# Design review: a minibinder for a Bacillaceae GNAT acetyltransferase

The site on this GNAT family acetyltransferase from Bacillaceae posed a mixed chemical problem. Aromatic and aliphatic side chains lay beside glycine-rich loops and a helix bearing both charges, so a binder had to cover nonpolar surface without stranding polar groups away from water.

Target sequence: MDYQVRFLLKSDLLICSKTYTDVFNRPPWNDGWEREKAQERLADIFYQPKFVGIGAFTEEGTLIGFLLGYSEKWVKANHFYLNEMCVASAYQGRGIGSSLIDELETYCVDHNINSIYLLTAREGLTEAFYKKNGFNSNTGMVMLAKRLEANNQ

Starting binder, 67 residues: MSEEDYEKMMEKLKEVLETYEDDQEKMLEKLYEIAEEFDSEKVKEELEVLQEAYDNGEDNVVLILIR

All structures and binding outcomes here were computed, and none came from an experiment. Each design was made from the best one so far, called the template, and compared with it. Target residues are marked as such, and all others belong to the binder.

## The first helix and the C-terminal segment

The first design combined Y6M, N60D and R67Q. Y6 had hydrogen-bonded to target E127 and K131, and N60 to the backbone of target Y91. The terminal R67 had rested against target F24 and W29 and formed a salt bridge with target D31. Computed binding went down. The binder shifted, those polar links disappeared, and Q67 only grazed the target. Any of the three losses could have been responsible.

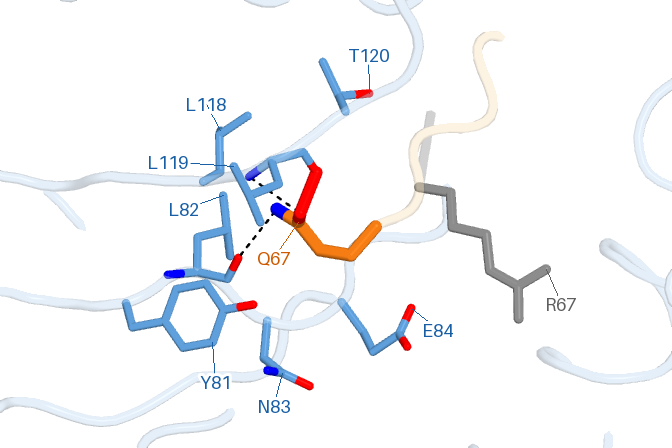
R67Q near target N83, E84 and T120, with the old binder laid onto the new pose; the old side chain is gray, the new one orange and target residues blue. Each close-up shows one of several predicted models, with close polar atoms joined by dashes; the discussion ignores those that don't recur across predictions.

L17E and E46T changed a leucine lying on target A128 and K132 and a glutamate hydrogen-bonded to the backbone of target L125. This was a far poorer predicted binder. It could not be placed reliably, so a cost from burying charge or losing the hydrogen bond remained conjecture.

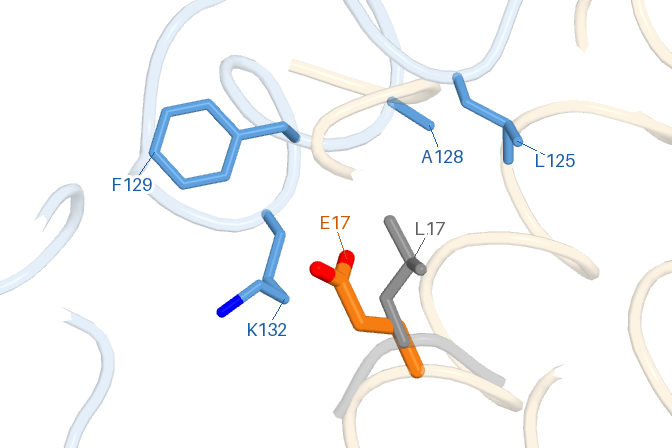
L17E laid onto the template's pose, near target L125, A128, F129 and K132.

The next design carried L17Y, E18Y and N60S. L17 and E18 had both met target K132, while N60 had touched target A90 and Y91. Computed binding fell. Y17 reached target F129 and bonded to the backbone of target L125, but Y18 and S60 made little contact, which may have outweighed that gain.

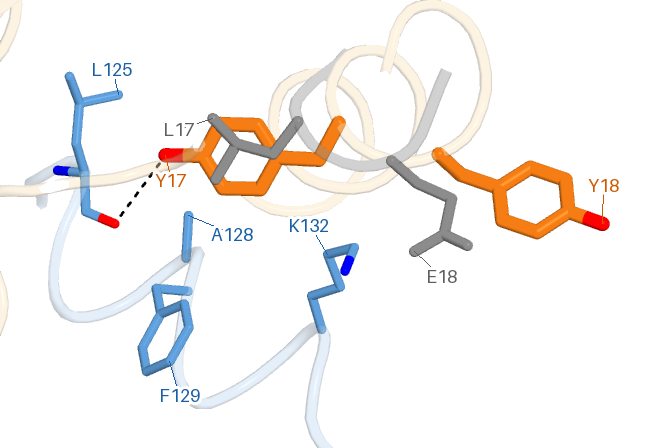
L17Y and E18Y beside target L125, A128, F129 and K132.

E58V and L63D replaced a loop glutamate paired with target R26 and a fourth-helix leucine resting on target V87 and I96. Computed binding went up, and this design became the template. V58 settled against target A90, and D63 accepted a hydrogen bond from the backbone of target I96. Backbone amides at the start of a helix suit a carboxylate, a plausible reason for the gain, although the edits were not separated.

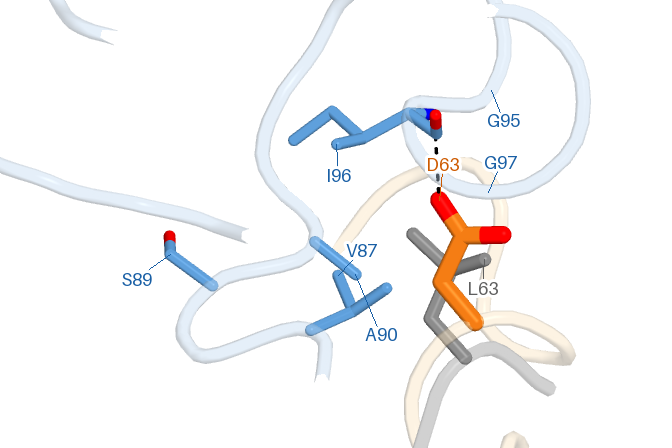
L63D beside target V87, G95, I96 and G97.

M10N and L50M altered a methionine spanning target E123, E127 and A128 and a leucine just within reach of target L125. The result was a poorer predicted binder. M50 made fuller contact with target L125 and N10 bonded to target K131, but both N10 and L13 lost target A128. The new hydrogen bond probably did not repay the lost nonpolar cover.

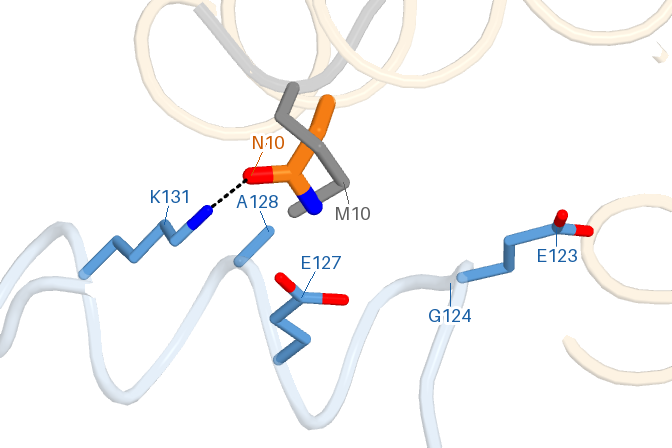
M10N among target E123, E127, A128 and K131.

## The aromatic pocket and its rim

D59L, L65W and R67W came together. D59 had touched target Q92, L65 had lain between target P28 and L125, and R67 had engaged target F24, W29 and D31. Computed binding dropped sharply. No dependable pose emerged, though two tryptophans may simply have been too bulky for the pocket.

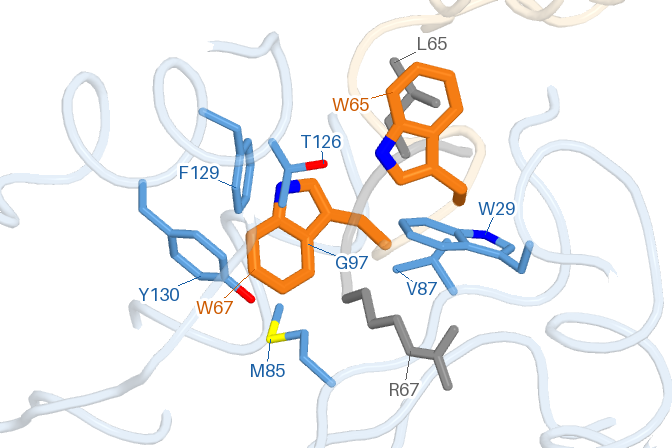
R67W and L65W laid onto the template's pose, near target W29, M85, F129 and Y130.

In the design with S40N, V49F and I66S, the old residues had grazed target E123, touched target P28, and nestled among target M85, V87 and F129, respectively. Computed binding declined. N40 gained a hydrogen bond to target E123 and F49 reached target P27, but S66 lost target V87. A small polar side chain likely filled this greasy recess poorly.

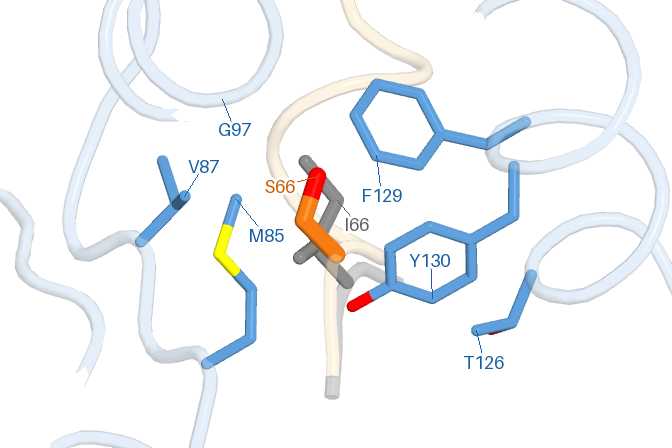
I66S facing target M85, V87 and F129.

M9N and M10H replaced neighboring methionines, the first scarcely meeting target E123 and the second lying across target E123, E127 and A128. Predicted binding was much poorer. H10 kept those partners and added hydrogen bonds, while N9 had no lasting contact and distant V58, D59 and D63 lost packing. The local contacts did not explain so large a fall.

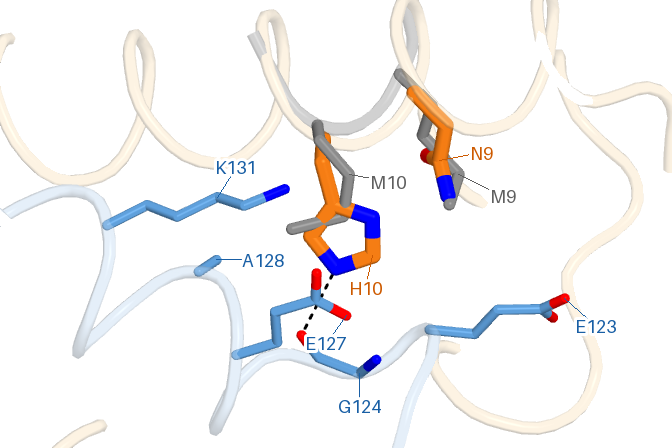
M10H and M9N near target E123, G124, E127 and A128.

D59T, D63I and I66R edited the residues touching target Q92, the backbone of target I96, and the recess at target M85, V87 and F129. Computed binding went down steeply. In a shifted pose, R66 took up target F24 and D31, the partners of R67 in the template, and I63 made no hydrogen bond. The recess apparently could not accommodate a charge, and losing the aspartate may have added to the cost.

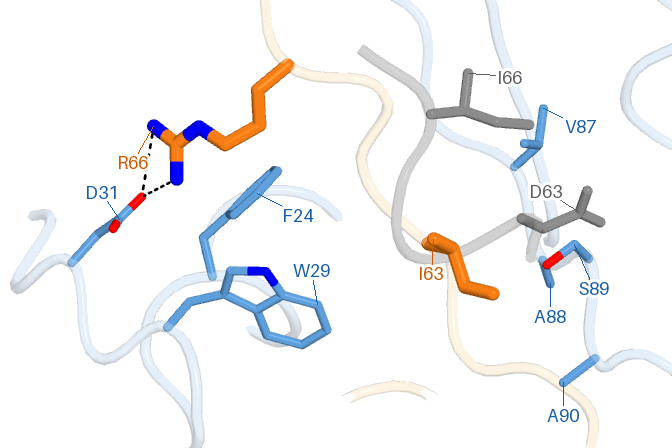
I66R and D63I near target F24, W29, D31 and V87, with the old binder laid onto the new pose.

L13V and L65T shortened two leucines that had flanked target L125, with L65 also touching target P28. They made a far poorer predicted binder. V13 no longer reached target L125, and T65 lost target P28 while keeping its backbone bond to target T126. Nonpolar reach seemed to matter at one or both positions.

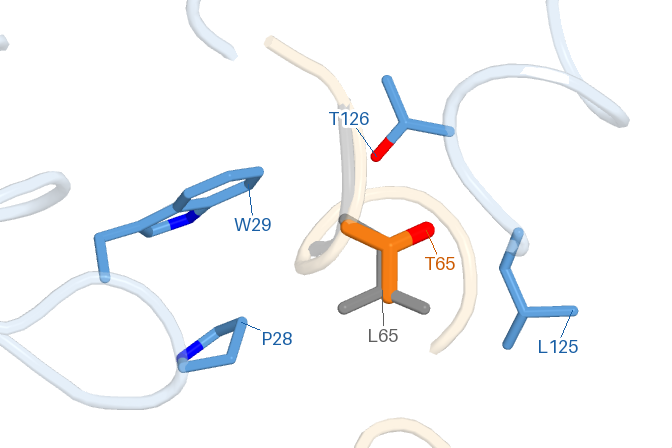
L65T beside target P28, W29, L125 and T126.

E3R, V49L and I66A changed a salt-bridge partner of target R122, a valine on target P28, and the isoleucine in the recess. Computed binding decreased. R3 had no stable partner, L49 stayed on target P28, and A66 lost target V87, as serine had. Charge repulsion and an underfilled recess were both plausible causes.

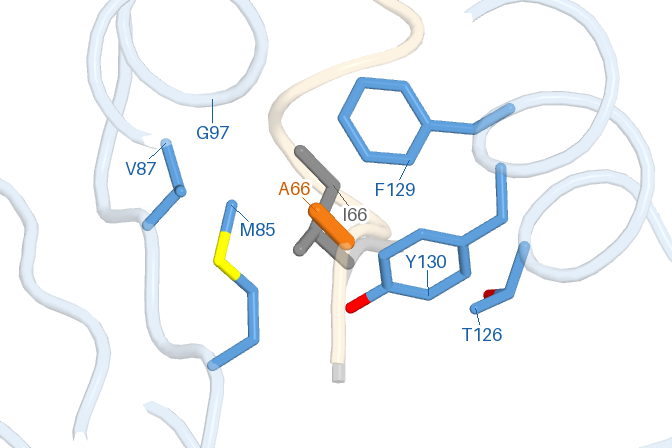
I66A facing target M85, V87 and F129.

## The glycine-rich loop and the helical face

D59W and D63L replaced the aspartates touching target Q92 and bonding to the backbone of target I96. A large drop in computed binding followed. W59 found no consistent contact, and L63 only brushed target V87. Alongside the earlier edits at position 63, this argued for aspartate there, although both designs that removed it also changed position 59.

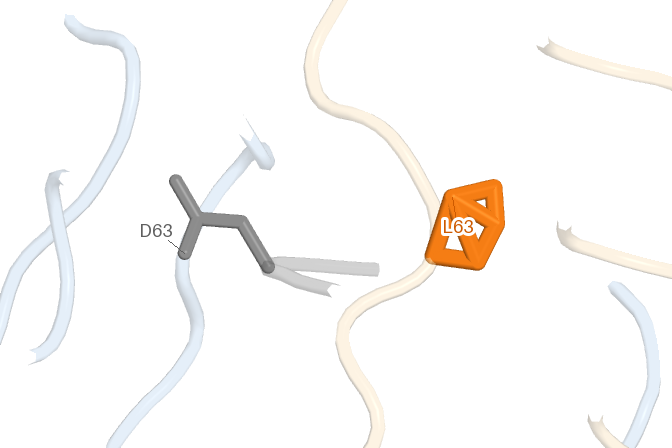
D63L, with the old binder laid onto the new pose and no target residue near enough to draw.

L13R, K14Y and V43L involved two residues on target L125 and a lysine lying along target K131 and K132. The design was a poorer predicted binder. R13 paired with target E127 and bonded to the backbone of target E123 and G124, Y14 kept only target K131, and L43 stayed on target L125. Y6 lost its hold on target E127, suggesting that the arginine competed with an existing interaction.

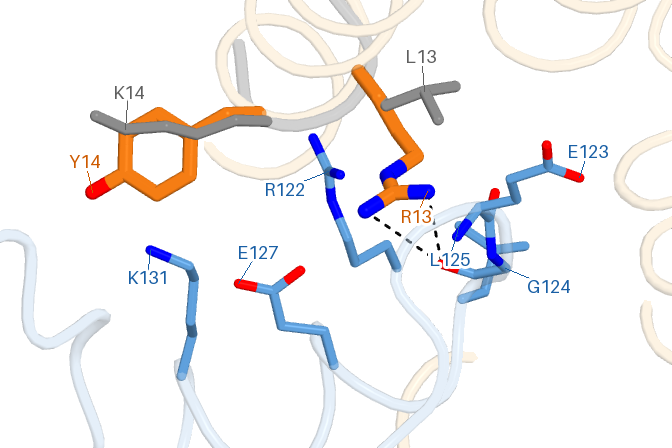
L13R and K14Y near target E123, G124, E127 and K131, with the old binder laid onto the new pose.

V49A and N60H changed residues that had rested on target P28 and G95. Computed binding went down. A49 still touched target P28 and H60 moved to target G93, but V43 and L47 came off target L125, and V62 off target F129. The cost may have come from looser packing away from the edits.

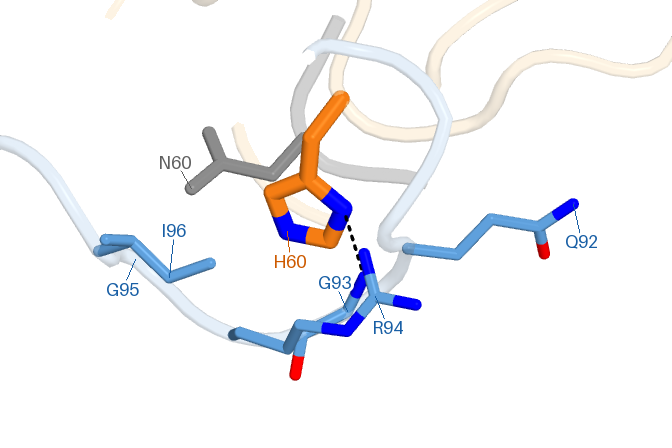
N60H along target Q92, G93, R94 and G95.

K14R, V58R and R67M altered contacts with target K131 and K132, target A90, and target F24, W29 and D31, respectively. This proved a much poorer predicted binder. R14 kept its partners and R58 bonded to the backbone of target S89, but M67 sat loosely, without the salt bridge or backbone hydrogen bonds. As with glutamine, a neutral side chain appeared unable to stand in for arginine.

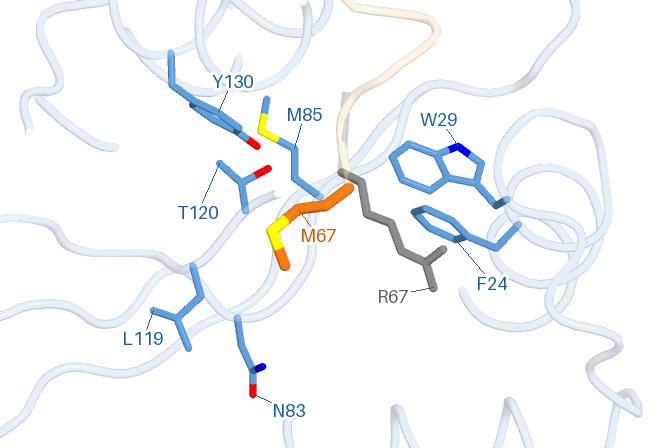
R67M among target F24, W29, M85, T120 and Y130.

## The edges of the interface

V16A, K42I and V62I changed a valine with no regular target contact, a lysine on target G124, and a valine on target F129. Computed binding rose, and all three edits passed into the template. I42 lay against target E123, I62 made only glancing contact, and the backbone of I64 bonded to target W29, while D63 lost its bond to target I96 in this model. These contacts offered no clear explanation for the gain.

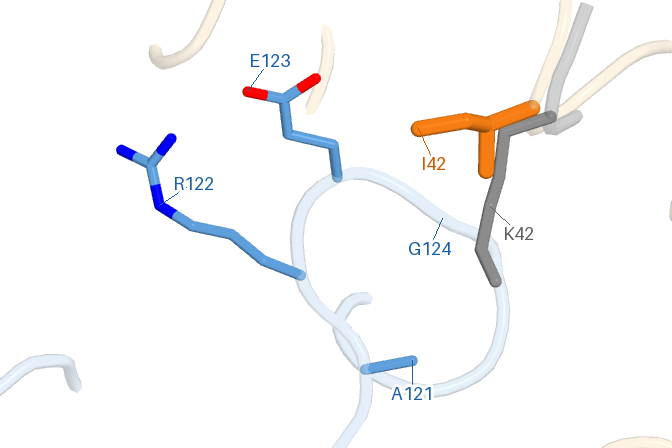
K42I beside target R122, E123 and G124.

E15D, D59K and I64V followed. E15 had lacked a steady partner, D59 had touched target Q92, and I64 had made the backbone bond to target W29. This was a better predicted binder and became the template. D15 stayed free, K59 remained on target Q92, and V64 only skimmed target P28 and W29. N60 gained a bond to the backbone of target G93 and L50 met target L125, so the benefit may have been indirect.

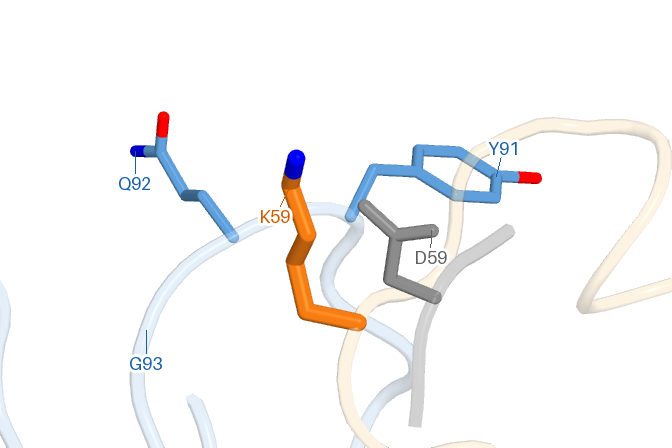
D59K beside target Y91, Q92 and G93.

L13W, N56F and G57M enlarged a leucine on target L125 and A128 and two residues at the fringe of target Y91. Computed binding fell a long way. The model gave no trustworthy pose, leaving crowding at position 13 or loss of the glycine's flexibility as possible causes.

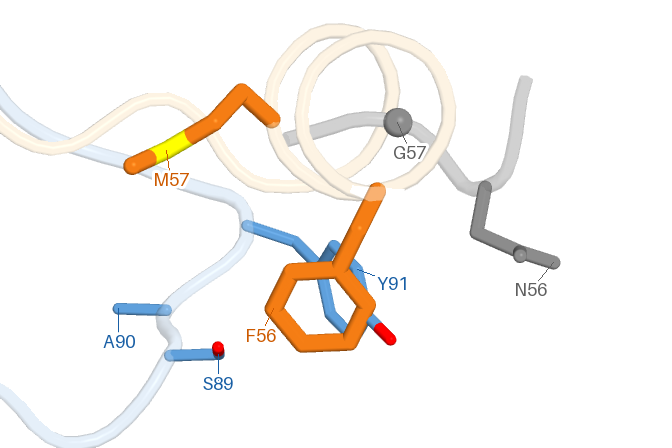
N56F and G57M laid onto the template's pose, near target S89, A90 and Y91.

## The interface as a whole

The best design carried E15D, V16A, K42I, E58V, D59K, V62I, L63D and I64V. It was a far better predicted binder than the start, with a confidently modelled interface.

Final sequence: MSEEDYEKMMEKLKDALETYEDDQEKMLEKLYEIAEEFDSEIVKEELEVLQEAYDNGVKNVIDVLIR

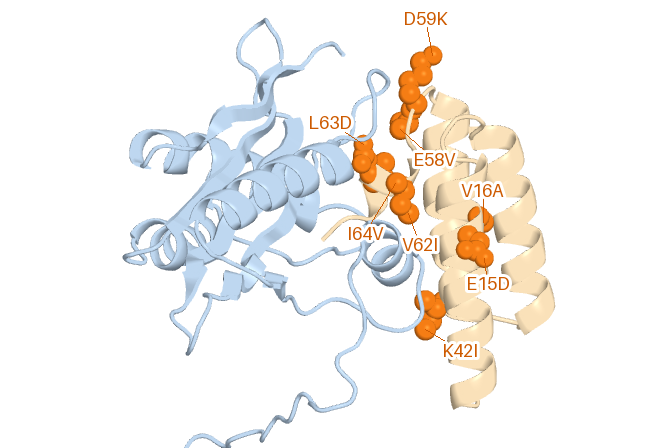
The final complex, with the target pale blue, the binder pale orange and side chains that differ from the start as orange spheres.

The predictions favored a C-terminal segment with a distinct chemistry at each contact: arginine at 67 against target F24, W29 and D31, isoleucine at 66 filling the recess of target M85, V87 and F129, and leucine at 65 on target L125. They preferred aspartate at 63, which in the final model bonded to the backbone of target I96 and G97, with N60 bonded to target G93 nearby.

On the first helix, they favored nonpolar M10, L13 and L17 over target L125 and A128, bordered by the polar contacts of E3 with target R122 and Y6 with target E127 and K131. Peripheral positions such as 15, 16, 42 and 59 had room for change.

Designs were poorer predicted binders when they replaced R67, shrank or charged I66, made position 63 nonpolar, or changed the size or polarity of residues 10, 13, 17 and 65, even when new hydrogen bonds appeared. Because every design combined edits, each of these preferences remained an inference.